The target is an HTH gntR-type domain-containing protein from Eubacteriales.

Target sequence: MMNWAIDTKERLYQKLADEIFFRVLHGEFPPGSKLPSRTVLIKEANTSQDTLRKALVQLTVQKVLFKTRQGVYVTSDEQVLKKVRQQYIERTISKCQSALKKVNCEANIQIENEFE

Starting nanobody, numbered sequentially along the chain: QVQLVESGGGLVQAGGSLRLSCAASGNTYINNVMGWYRQTPGSQRELVATISSGGRYYAGNTNYVDSVKGRFTISGDNAKNTVYLQMSSLKPEDTAVYYCNLETESSRTGDSIDYWGQGTQVTVSS

Predicted structure:
């Protein structure tokens, strides 16, 4: 029996969560502001209700977003944003290193972070 | 249109357990997500856990914040439109008002509609 583990599951909501997070970092969704409605986000991101729901839950778990009686809001906590940014960077480096290892390449990937 | 009734809160010593219940009444059509949030005075409501509560194909699809993983379990009884939060290994920092939330989709606009319960107090003494 062949035991090739090909992961065909792609987490579209992870990509969407990242895209929303980038817009938070870049100021399109300013700190403390109310996130656009689901209808607006679905149209702009060309996504589904289910994918968006999962993305928003992830961002809420990460405390980038928080839910109130009036809607979903973007955090004003700069330390939260810094932490999530760092997590994204680390995940990205890890994926790169893992991919290089699959082709028998050992590379030292460095990111210069002068403004921490 | 939708009413949420929480129960099961109370005073418990650290290390103890409580089970919260949230019964939903009214129209709870597909794509419903239920969850628990908690709040202390002066803070924003914090997500605790979510579960798909009778939406398509997501029975048992749960999410937790890191601070409660391994200690809290969210579950549902779709026949009763009820979700539960089993809280174990409770800590004083779990002290808060716990709110049930039901998120549904408007059939007219497609936007989300959120319903909130009145909250139940959980107090964990050291």
């Amino acid at each position: 029996m062949m035991n090739w583990a090909i992961d065909t599951k792609e987490r579209l909501y992870q990509k969407l969560a990242d895209e929303i997070f980038f817009r938070v970092l870049h100021g399109e969704f300013p700190p403390g502001s109310k996130l656009p409605s689901r209808t607006v986000l679905i149209k702009e991101a060309n996504t589904s209700q289910d994918t968006l729901r999962k993305a928003l839950v992830q961002l809420t778990v990460q405390k980038v977003l928080f839910k109130t009686r009036q809607g979903v809001y973007v955090t004003s906590d700069e330390q939260v944003l810094k932490k999530v940014r760092q997590q994204y960077i680390e995940r990205t480096i890890s994926k790169c290193q893992s991919a290089l290892k699959k082709v028998n390449c050992e590379a030292n990937i460095q990111i210069e972070n002068e403004f921490e | 249109q939708v009413q949420l009734v929480e129960s099961g809160g109370g005073l418990v010593q650290a290390g103890g357990s409580l089970r919260l219940s949230c019964a939903a009444s009214g129209n709870t059509y597909i794509n419903n997500v239920m969850g628990w949030y908690r709040q202390t005075p002066g803070s924003q409501r914090e997500l605790v856990a979510t579960i798909s509560s009778g939406g398509r194909y997501y029975a048992g699809n749960t999410n937790y914040v890191d601070s409660v993983k391994g200690r809290f379990t969210i579950s549902g009884d779709n026949a009763k439109n009820t979700v539960y939060l089993q809280m174990s290994s409770l800590k004083p920092e779990d002290t808060a008002v716990y709110y049930c939330n039901l998120e549904t989709e408007s059939s007219r606009t497609g936007d989300s509609i959120d319903y909130w319960g009145q909250g139940t107090q959980v107090t964990v003494s050291s």

All structures and binding effects described here are predicted by computation, and none is a laboratory measurement.

What happens when S52Q lengthens a small polar side chain in the binder's CDR2? The substitution is predicted to be tolerated, with no clear gain. Ser52 only grazes the target's Arg53, whereas Gln52 rests against it, but the binder's Glu105 loses its hydrogen bond to target Gln49. The two changes may offset each other. The starting design remains the parent sequence, the best so far, from which the next variant is made.

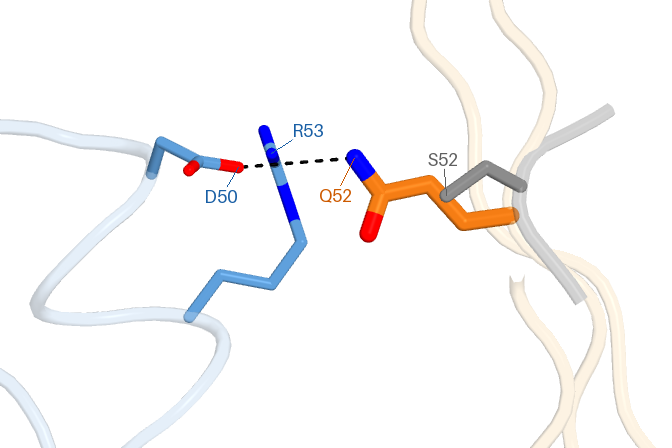
S52Q beside target Asp50 and Arg53, with the old side chain in gray, the new one in orange and target residues in blue. The close-ups each come from a single predicted structure, whose polar contacts are dashed; the description keeps to bonds found in a majority of the models.

How does the binder respond when S112A removes a hydroxyl from CDR3? This variant is predicted to bind more tightly. Ser112 lies against the target's Arg38, while Ala112 hardly reaches it, so the contacts do not explain the gain. Alanine might suit the loop's shape or spare a hydroxyl the cost of leaving water. S112A is carried forward.

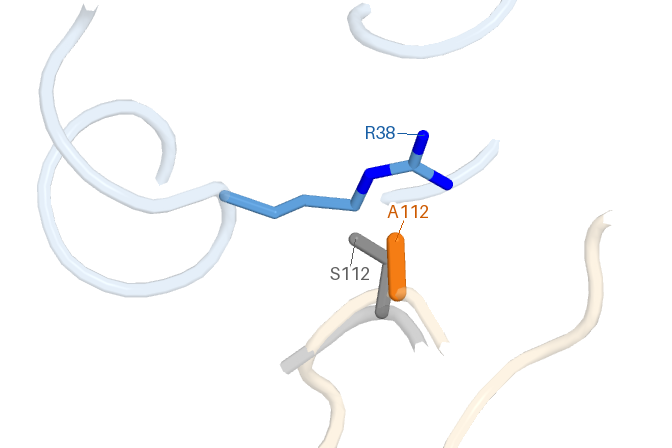
S112A with target Arg38.

What follows from E103D, which keeps a negative charge in CDR3 but shortens its side chain? The result is a poorer predicted binder. Glu103 forms salt bridges with the target's Arg38 and Lys67, and Asp103 keeps these while also pairing with Arg53. Elsewhere, binder Glu105 trades its hydrogen bond to target Gln49 for a salt bridge to Arg53, and binder Asp111 loses its hydrogen bond to the backbone of target Thr39. The shorter acid may pull the loop out of position, at a cost that extra charge pairs do not repay. Glu103 stays.

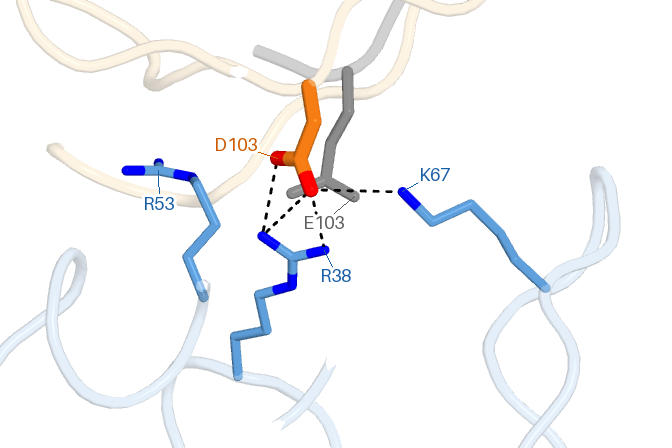
E103D among target Arg38, Arg53 and Lys67.

Suppose T109K and D111H enter CDR3 together, adding a positive charge and removing a negative one: what then? The pair is predicted to be severely damaging. In the parent sequence, Thr109 brushes the target's Thr39, and Asp111 hydrogen-bonds to both its side chain and its backbone. The variant cannot be placed on the target with confidence. Losing those bonds while becoming more positive near target Arg38 is a plausible cause, though the substitutions cannot be judged separately. Neither is kept.

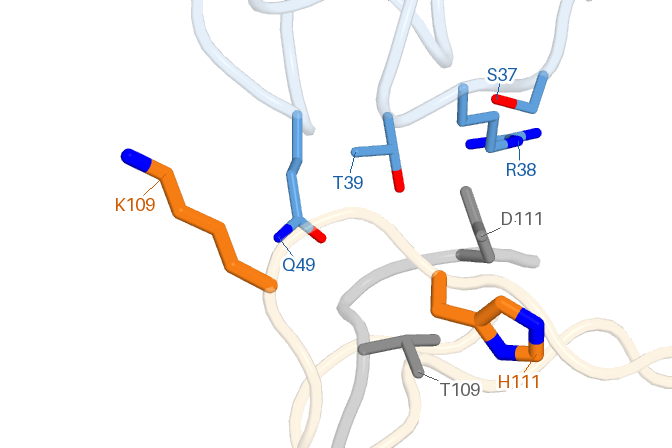
T109K and D111H with target Ser37, Arg38, Thr39 and Gln49.

Does it matter if V33L makes a hydrophobic side chain in CDR1 one carbon larger? It does, and the variant is expected to be a stronger binder. Like valine, leucine sits against the target's Arg53, and the backbone of binder Asn31 now hydrogen-bonds to that arginine. Arginine has a hydrocarbon stem beneath its charged tip, and leucine may fit against it more snugly. The gain comes despite lost packing between binder Val65 and target Val61, and between binder Trp116 and target Arg69. V33L joins S112A in the parent sequence.

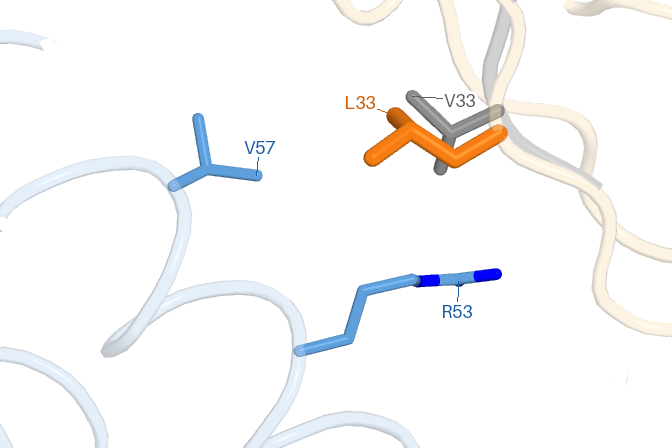
V33L beside target Arg53 and Val57.

With Leu33 in place, how does E103D fare in CDR3? Once more the variant is predicted to bind more weakly. Asp103 again adds the target's Arg53 to its salt bridges with Arg38 and Lys67. Again, too, binder Glu105 loses its hydrogen bond to target Gln49, and binder Asp111 loses its bond to the backbone of target Thr39, this time along with its packing there. The repetition suggests that glutamate's length helps the rest of the loop settle, and Glu103 is retained.

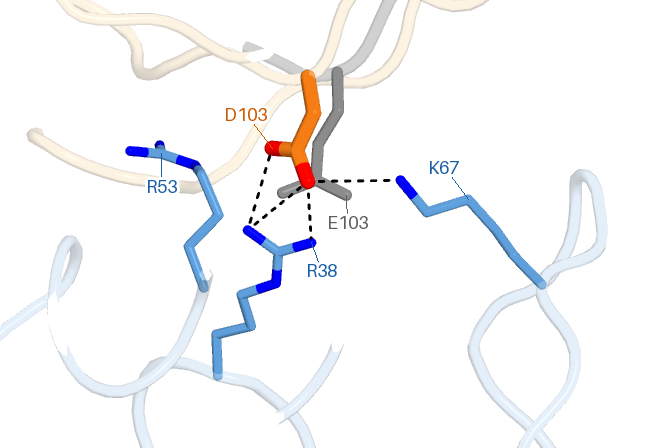
E103D in the Leu33 background, with target Arg38, Arg53 and Lys67.

What does D111P do by putting a rigid proline ring into CDR3? It is predicted to be damaging. Asp111 hydrogen-bonds to the backbone of the target's Arg38 and Thr39 and to the Thr39 side chain, whereas Pro111 merely skims Thr39 and Gln49. A carboxylate is well suited to accepting hydrogen bonds from backbone amides and hydroxyls, which proline's ring cannot do. A new salt bridge from binder Asp114 to target Arg38 apparently fails to compensate, and Asp111 stays.

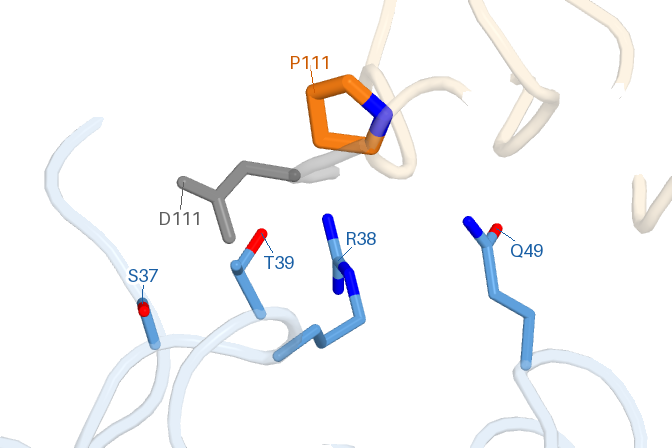
D111P near target Ser37, Arg38, Thr39 and Gln49.

How does the target receive L33R, which swaps a hydrophobic CDR1 side chain for a long, positive one? This is a far poorer predicted binder. Leu33 packs against the target's Arg53, but with Arg33 no reliable bound arrangement emerges. Repulsion is a reasonable inference, since the new charge would face Arg53 with target Lys54 nearby. The parent sequence keeps its leucine.

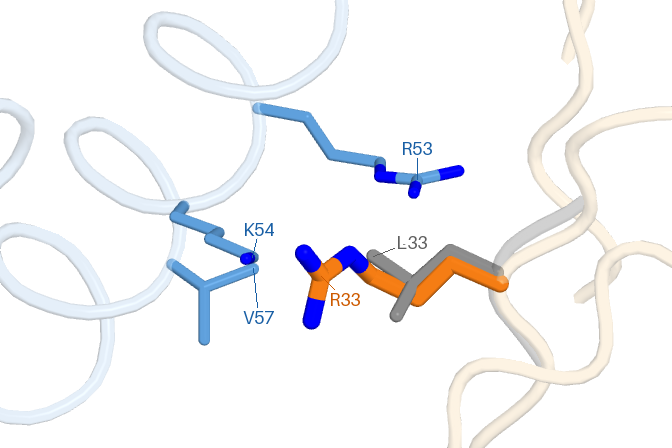
L33R laid onto the parent sequence's pose, with target Arg53, Lys54 and Val57.

And if L33R in CDR1 comes with S53D, a new negative charge in CDR2? The variant is again expected to be a much weaker binder than the parent sequence. The binder's Ser53 has no lasting contact with the target, and the variant's position is too uncertain to show a partner for Asp53 or a replacement for the Leu33 packing. L33R alone suffices for a loss of this kind, and balancing the net charge does not rescue it. Both substitutions are dropped.

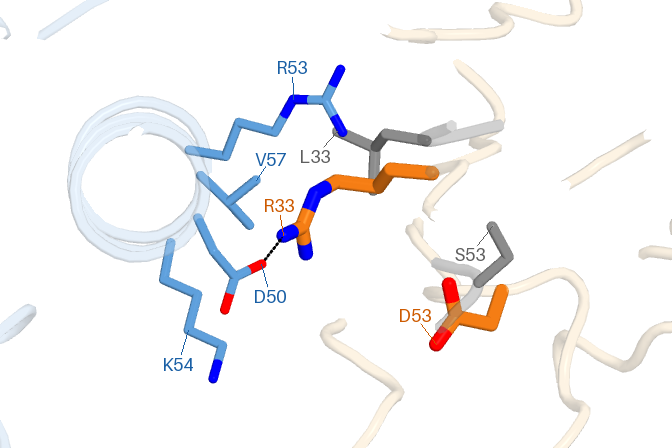
L33R and S53D with target Asp50, Arg53, Lys54 and Val57.

What comes of N32S, a smaller polar residue in CDR1? It is predicted to be tolerated, leaving binding about the same. Asparagine and serine each make only glancing contact with the target's Arg53, so little seems to depend on this side chain in the present setting. Binder Trp116 regains its packing against target Arg69 without evident benefit. The parent sequence is unchanged.

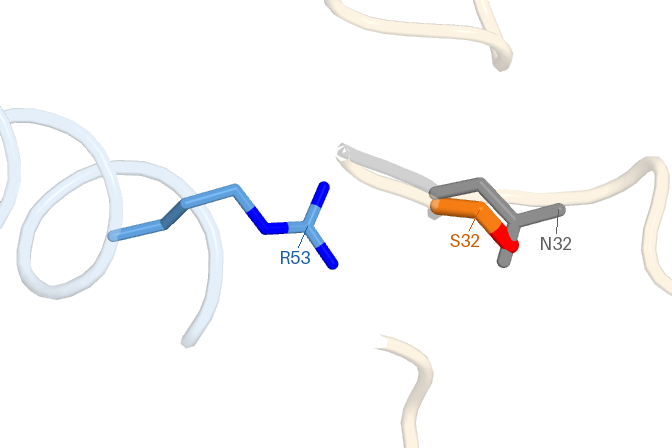
N32S beside target Arg53.

What should we expect from L33W, a large aromatic ring in CDR1, combined with D111T in CDR3? Together they give a poorer predicted binder. Trp33 extends beyond the target's Arg53 to Lys54 and Val57, but Thr111 gives up aspartate's hydrogen bonds and scarcely meets target Thr39. The backbone of binder Gly110 also loses its bond to target Gln49, although other CDR3 residues gain contacts with Arg38. The resemblance to D111P points toward position 111, but tryptophan's own effect is not isolated. Neither substitution is carried forward.

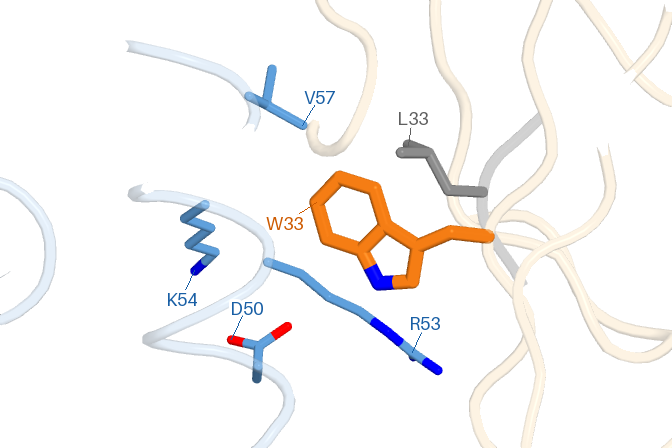
L33W with target Asp50, Arg53, Lys54 and Val57.

Does the placement of a negative charge matter, if S53D adds one to CDR2 while E103V takes one from CDR3? The variant is predicted to bind far more weakly. Valine cannot make Glu103's salt bridges to the target's Arg38 and Lys67, and the new aspartate occupies a position that had no steady partner. No dependable model of the complex results. The charge is probably needed at position 103 itself, although a contribution from S53D cannot be excluded. The pair is set aside.

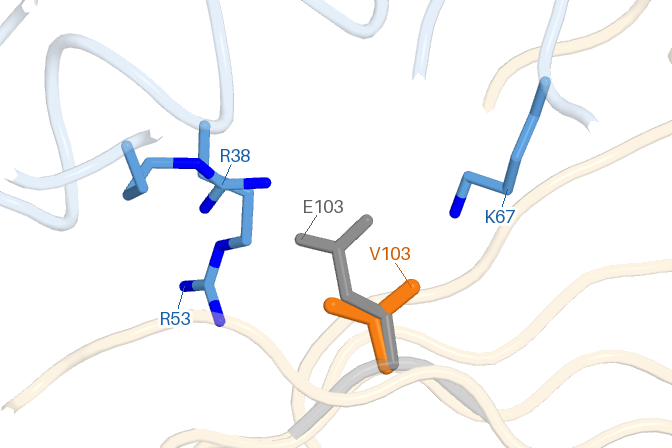
E103V laid onto the parent sequence's pose, with target Arg38, Arg53 and Lys67.

What about E103Y alone, which gives that CDR3 position an aromatic ring and a hydroxyl? This substitution is predicted to be highly damaging. Tyrosine can interact favorably with positive side chains, but it cannot reproduce the salt bridges to the target's Arg38 and Lys67, and the variant finds no convincing fit. Taken with the aspartate and valine variants, this suggests that the site favors both the charge and the reach of glutamate, which remains in place.

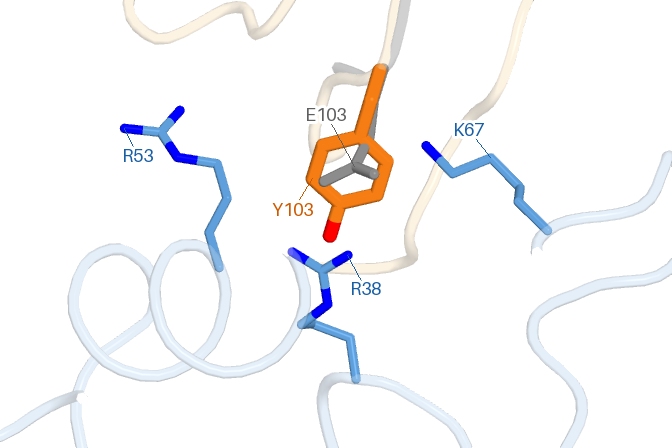
E103Y laid onto the parent sequence's pose, with target Arg38, Arg53 and Lys67.

How does E103D behave when A112D supplies another acid in CDR3? The combination is expected to be a much weaker binder. Asp103 preserves the salt bridges to the target's Arg38 and Lys67, and Asp112 packs and pairs with Arg38, which alanine hardly touched. Yet binder Asp111 loses its packing against target Thr39 and its bond to that residue's backbone. Because E103D alone costs less, A112D appears to add harm in this pairing, perhaps by crowding a like charge beside Asp111. Neither is adopted.

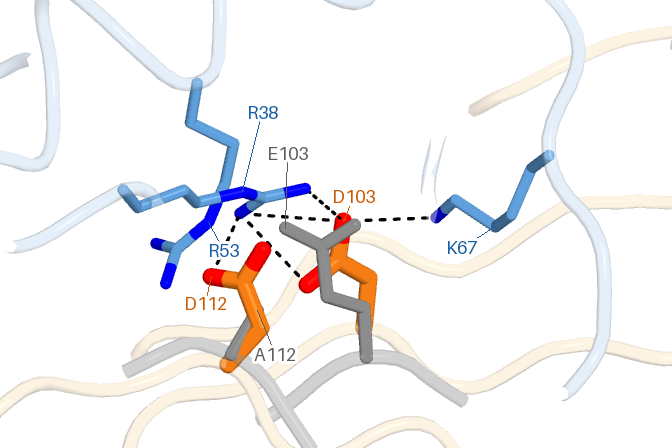
E103D and A112D with target Arg38, Arg53 and Lys67.

What if E105I turns one CDR3 acid into a branched hydrophobic residue while G110D adds an acid further along the loop? The pair is predicted to be advantageous. Ile105 gives up glutamate's hydrogen bond to the target's Gln49, but still packs against it and now meets Arg38 too. Asp110 keeps the backbone hydrogen bond that glycine made to Gln49. The backbones of binder Glu103 and Thr109 gain bonds to target Arg53 and Thr39, respectively, while binder Asp111 loses its packing on Thr39 but keeps its hydrogen bonds. The loop may be seated better at the same net charge, though neither substitution can take sole credit. Both enter the parent sequence.

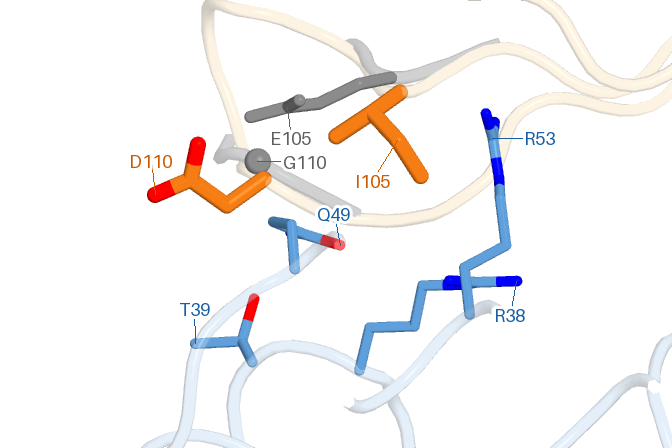
E105I and G110D with target Arg38, Thr39, Gln49 and Arg53.

Does a further negative charge in CDR3, from S106D, make a difference? It is predicted to be tolerated, with essentially no change. Neither Ser106 nor Asp106 keeps up any contact with the target. Even near a positive surface, an acid without a partner seems to offer little, and Ser106 stays.

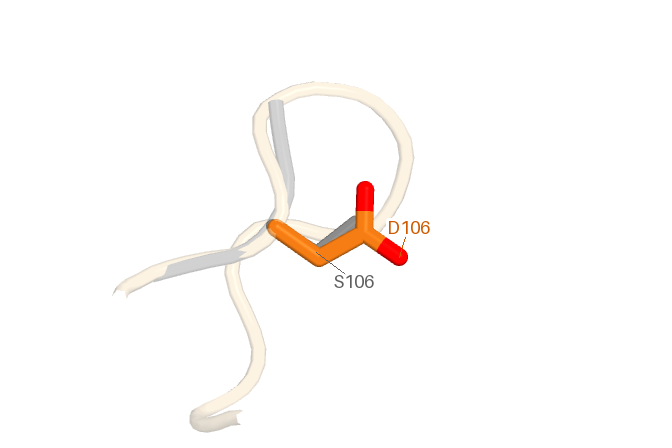
S106D, with no target residue close enough to be drawn.

What does N32S do in CDR1 now that the parent sequence carries Ile105 and Asp110? This time the variant is predicted to bind much more weakly. Either side chain still only brushes the target's Arg53, but the backbone of binder Glu103 loses its hydrogen bond to that arginine, and binder Ile105 comes away from target Arg38. Both contacts arrived with E105I and G110D, so Asn32 may indirectly support the newer arrangement, although its own contacts do not explain so large a loss. Asn32 is kept.

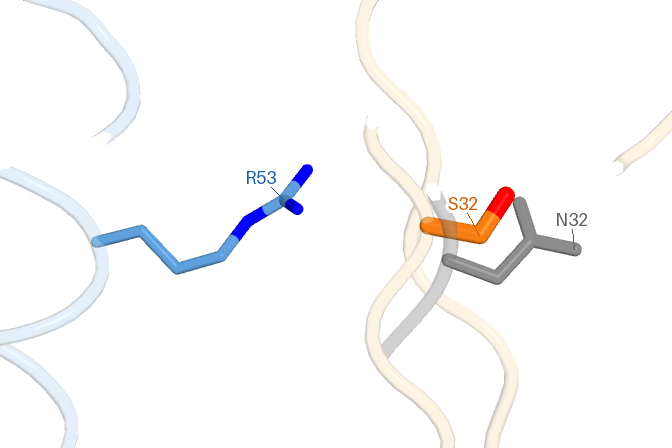
N32S in the Ile105 and Asp110 background, with target Arg53.

How do larger side chains fare when N32Q in CDR1 accompanies I105Y in CDR3? They make a poorer predicted binder. Gln32 has no stable contact with the target, and Tyr105 packs against target Gln49 and Arg53 in place of Gln49 and Arg38. Arg53 in turn loses its hydrogen bonds to the backbones of binder Asn31 and Glu103, along with its salt bridge to Glu103. Either substitution could be disturbing that arginine, and neither is retained.

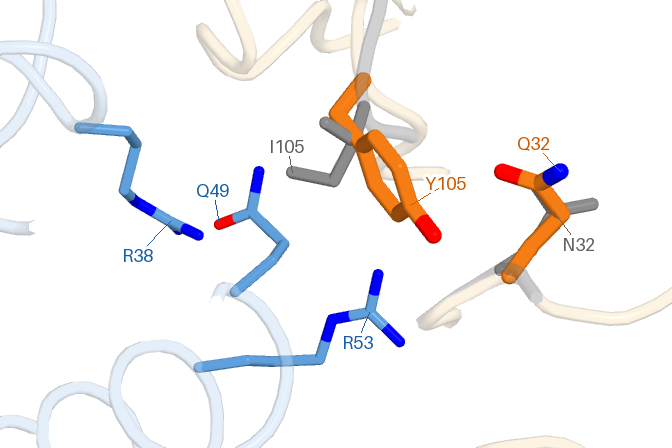
N32Q and I105Y with target Arg38, Gln49 and Arg53.

The best design overall carries V33L, E105I, G110D and S112A. It is expected to be a far stronger binder than the starting nanobody, though its interface is modelled with only moderate confidence.

Final sequence: QVQLVESGGGLVQAGGSLRLSCAASGNTYINNLMGWYRQTPGSQRELVATISSGGRYYAGNTNYVDSVKGRFTISGDNAKNTVYLQMSSLKPEDTAVYYCNLETISSRTDDAIDYWGQGTQVTVSS

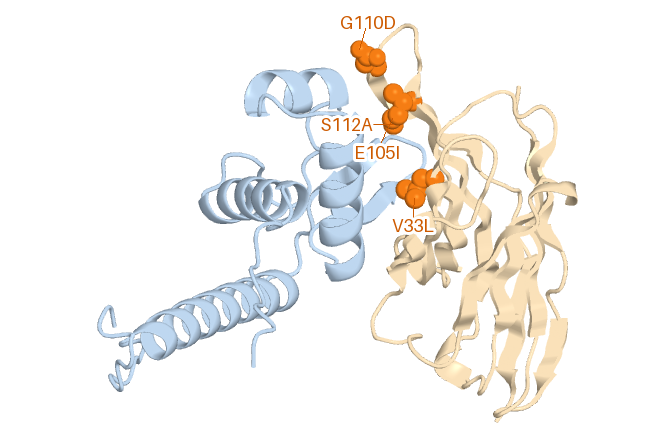
The whole final complex, with the target in pale blue, the binder in pale orange and side chains that differ from the start as orange spheres.

The predictions favor a binder that meets this positively charged surface with precisely placed acids. Glutamate suits binder position 103, where it pairs with the target's Arg38, Arg53 and Lys67, and aspartate suits position 111, where it hydrogen-bonds to target Arg38 and Thr39. Around these, the favored binder residues are leucine at 33 against target Arg53, a small alanine at 112, and isoleucine at 105 together with aspartate at 110, with asparagine kept at 32 once that pair is present.

The rest of the modelled interface includes positions untested by substitution. Binder Tyr37, Asn101, Asp114 and Trp116 gather around target Lys67, while the framework's Gln44 covers target Phe66, its Leu47 covers Thr60 and Val61, and its Asn63 covers Val57.

The predictions argue against a positive charge at binder position 33, a shorter or uncharged residue at 103, replacement of Asp111, and an acid at 112 alongside Asp103. They also give little reason to add salt bridges at the expense of the hydrogen bonds between CDR3 and the target's Thr39.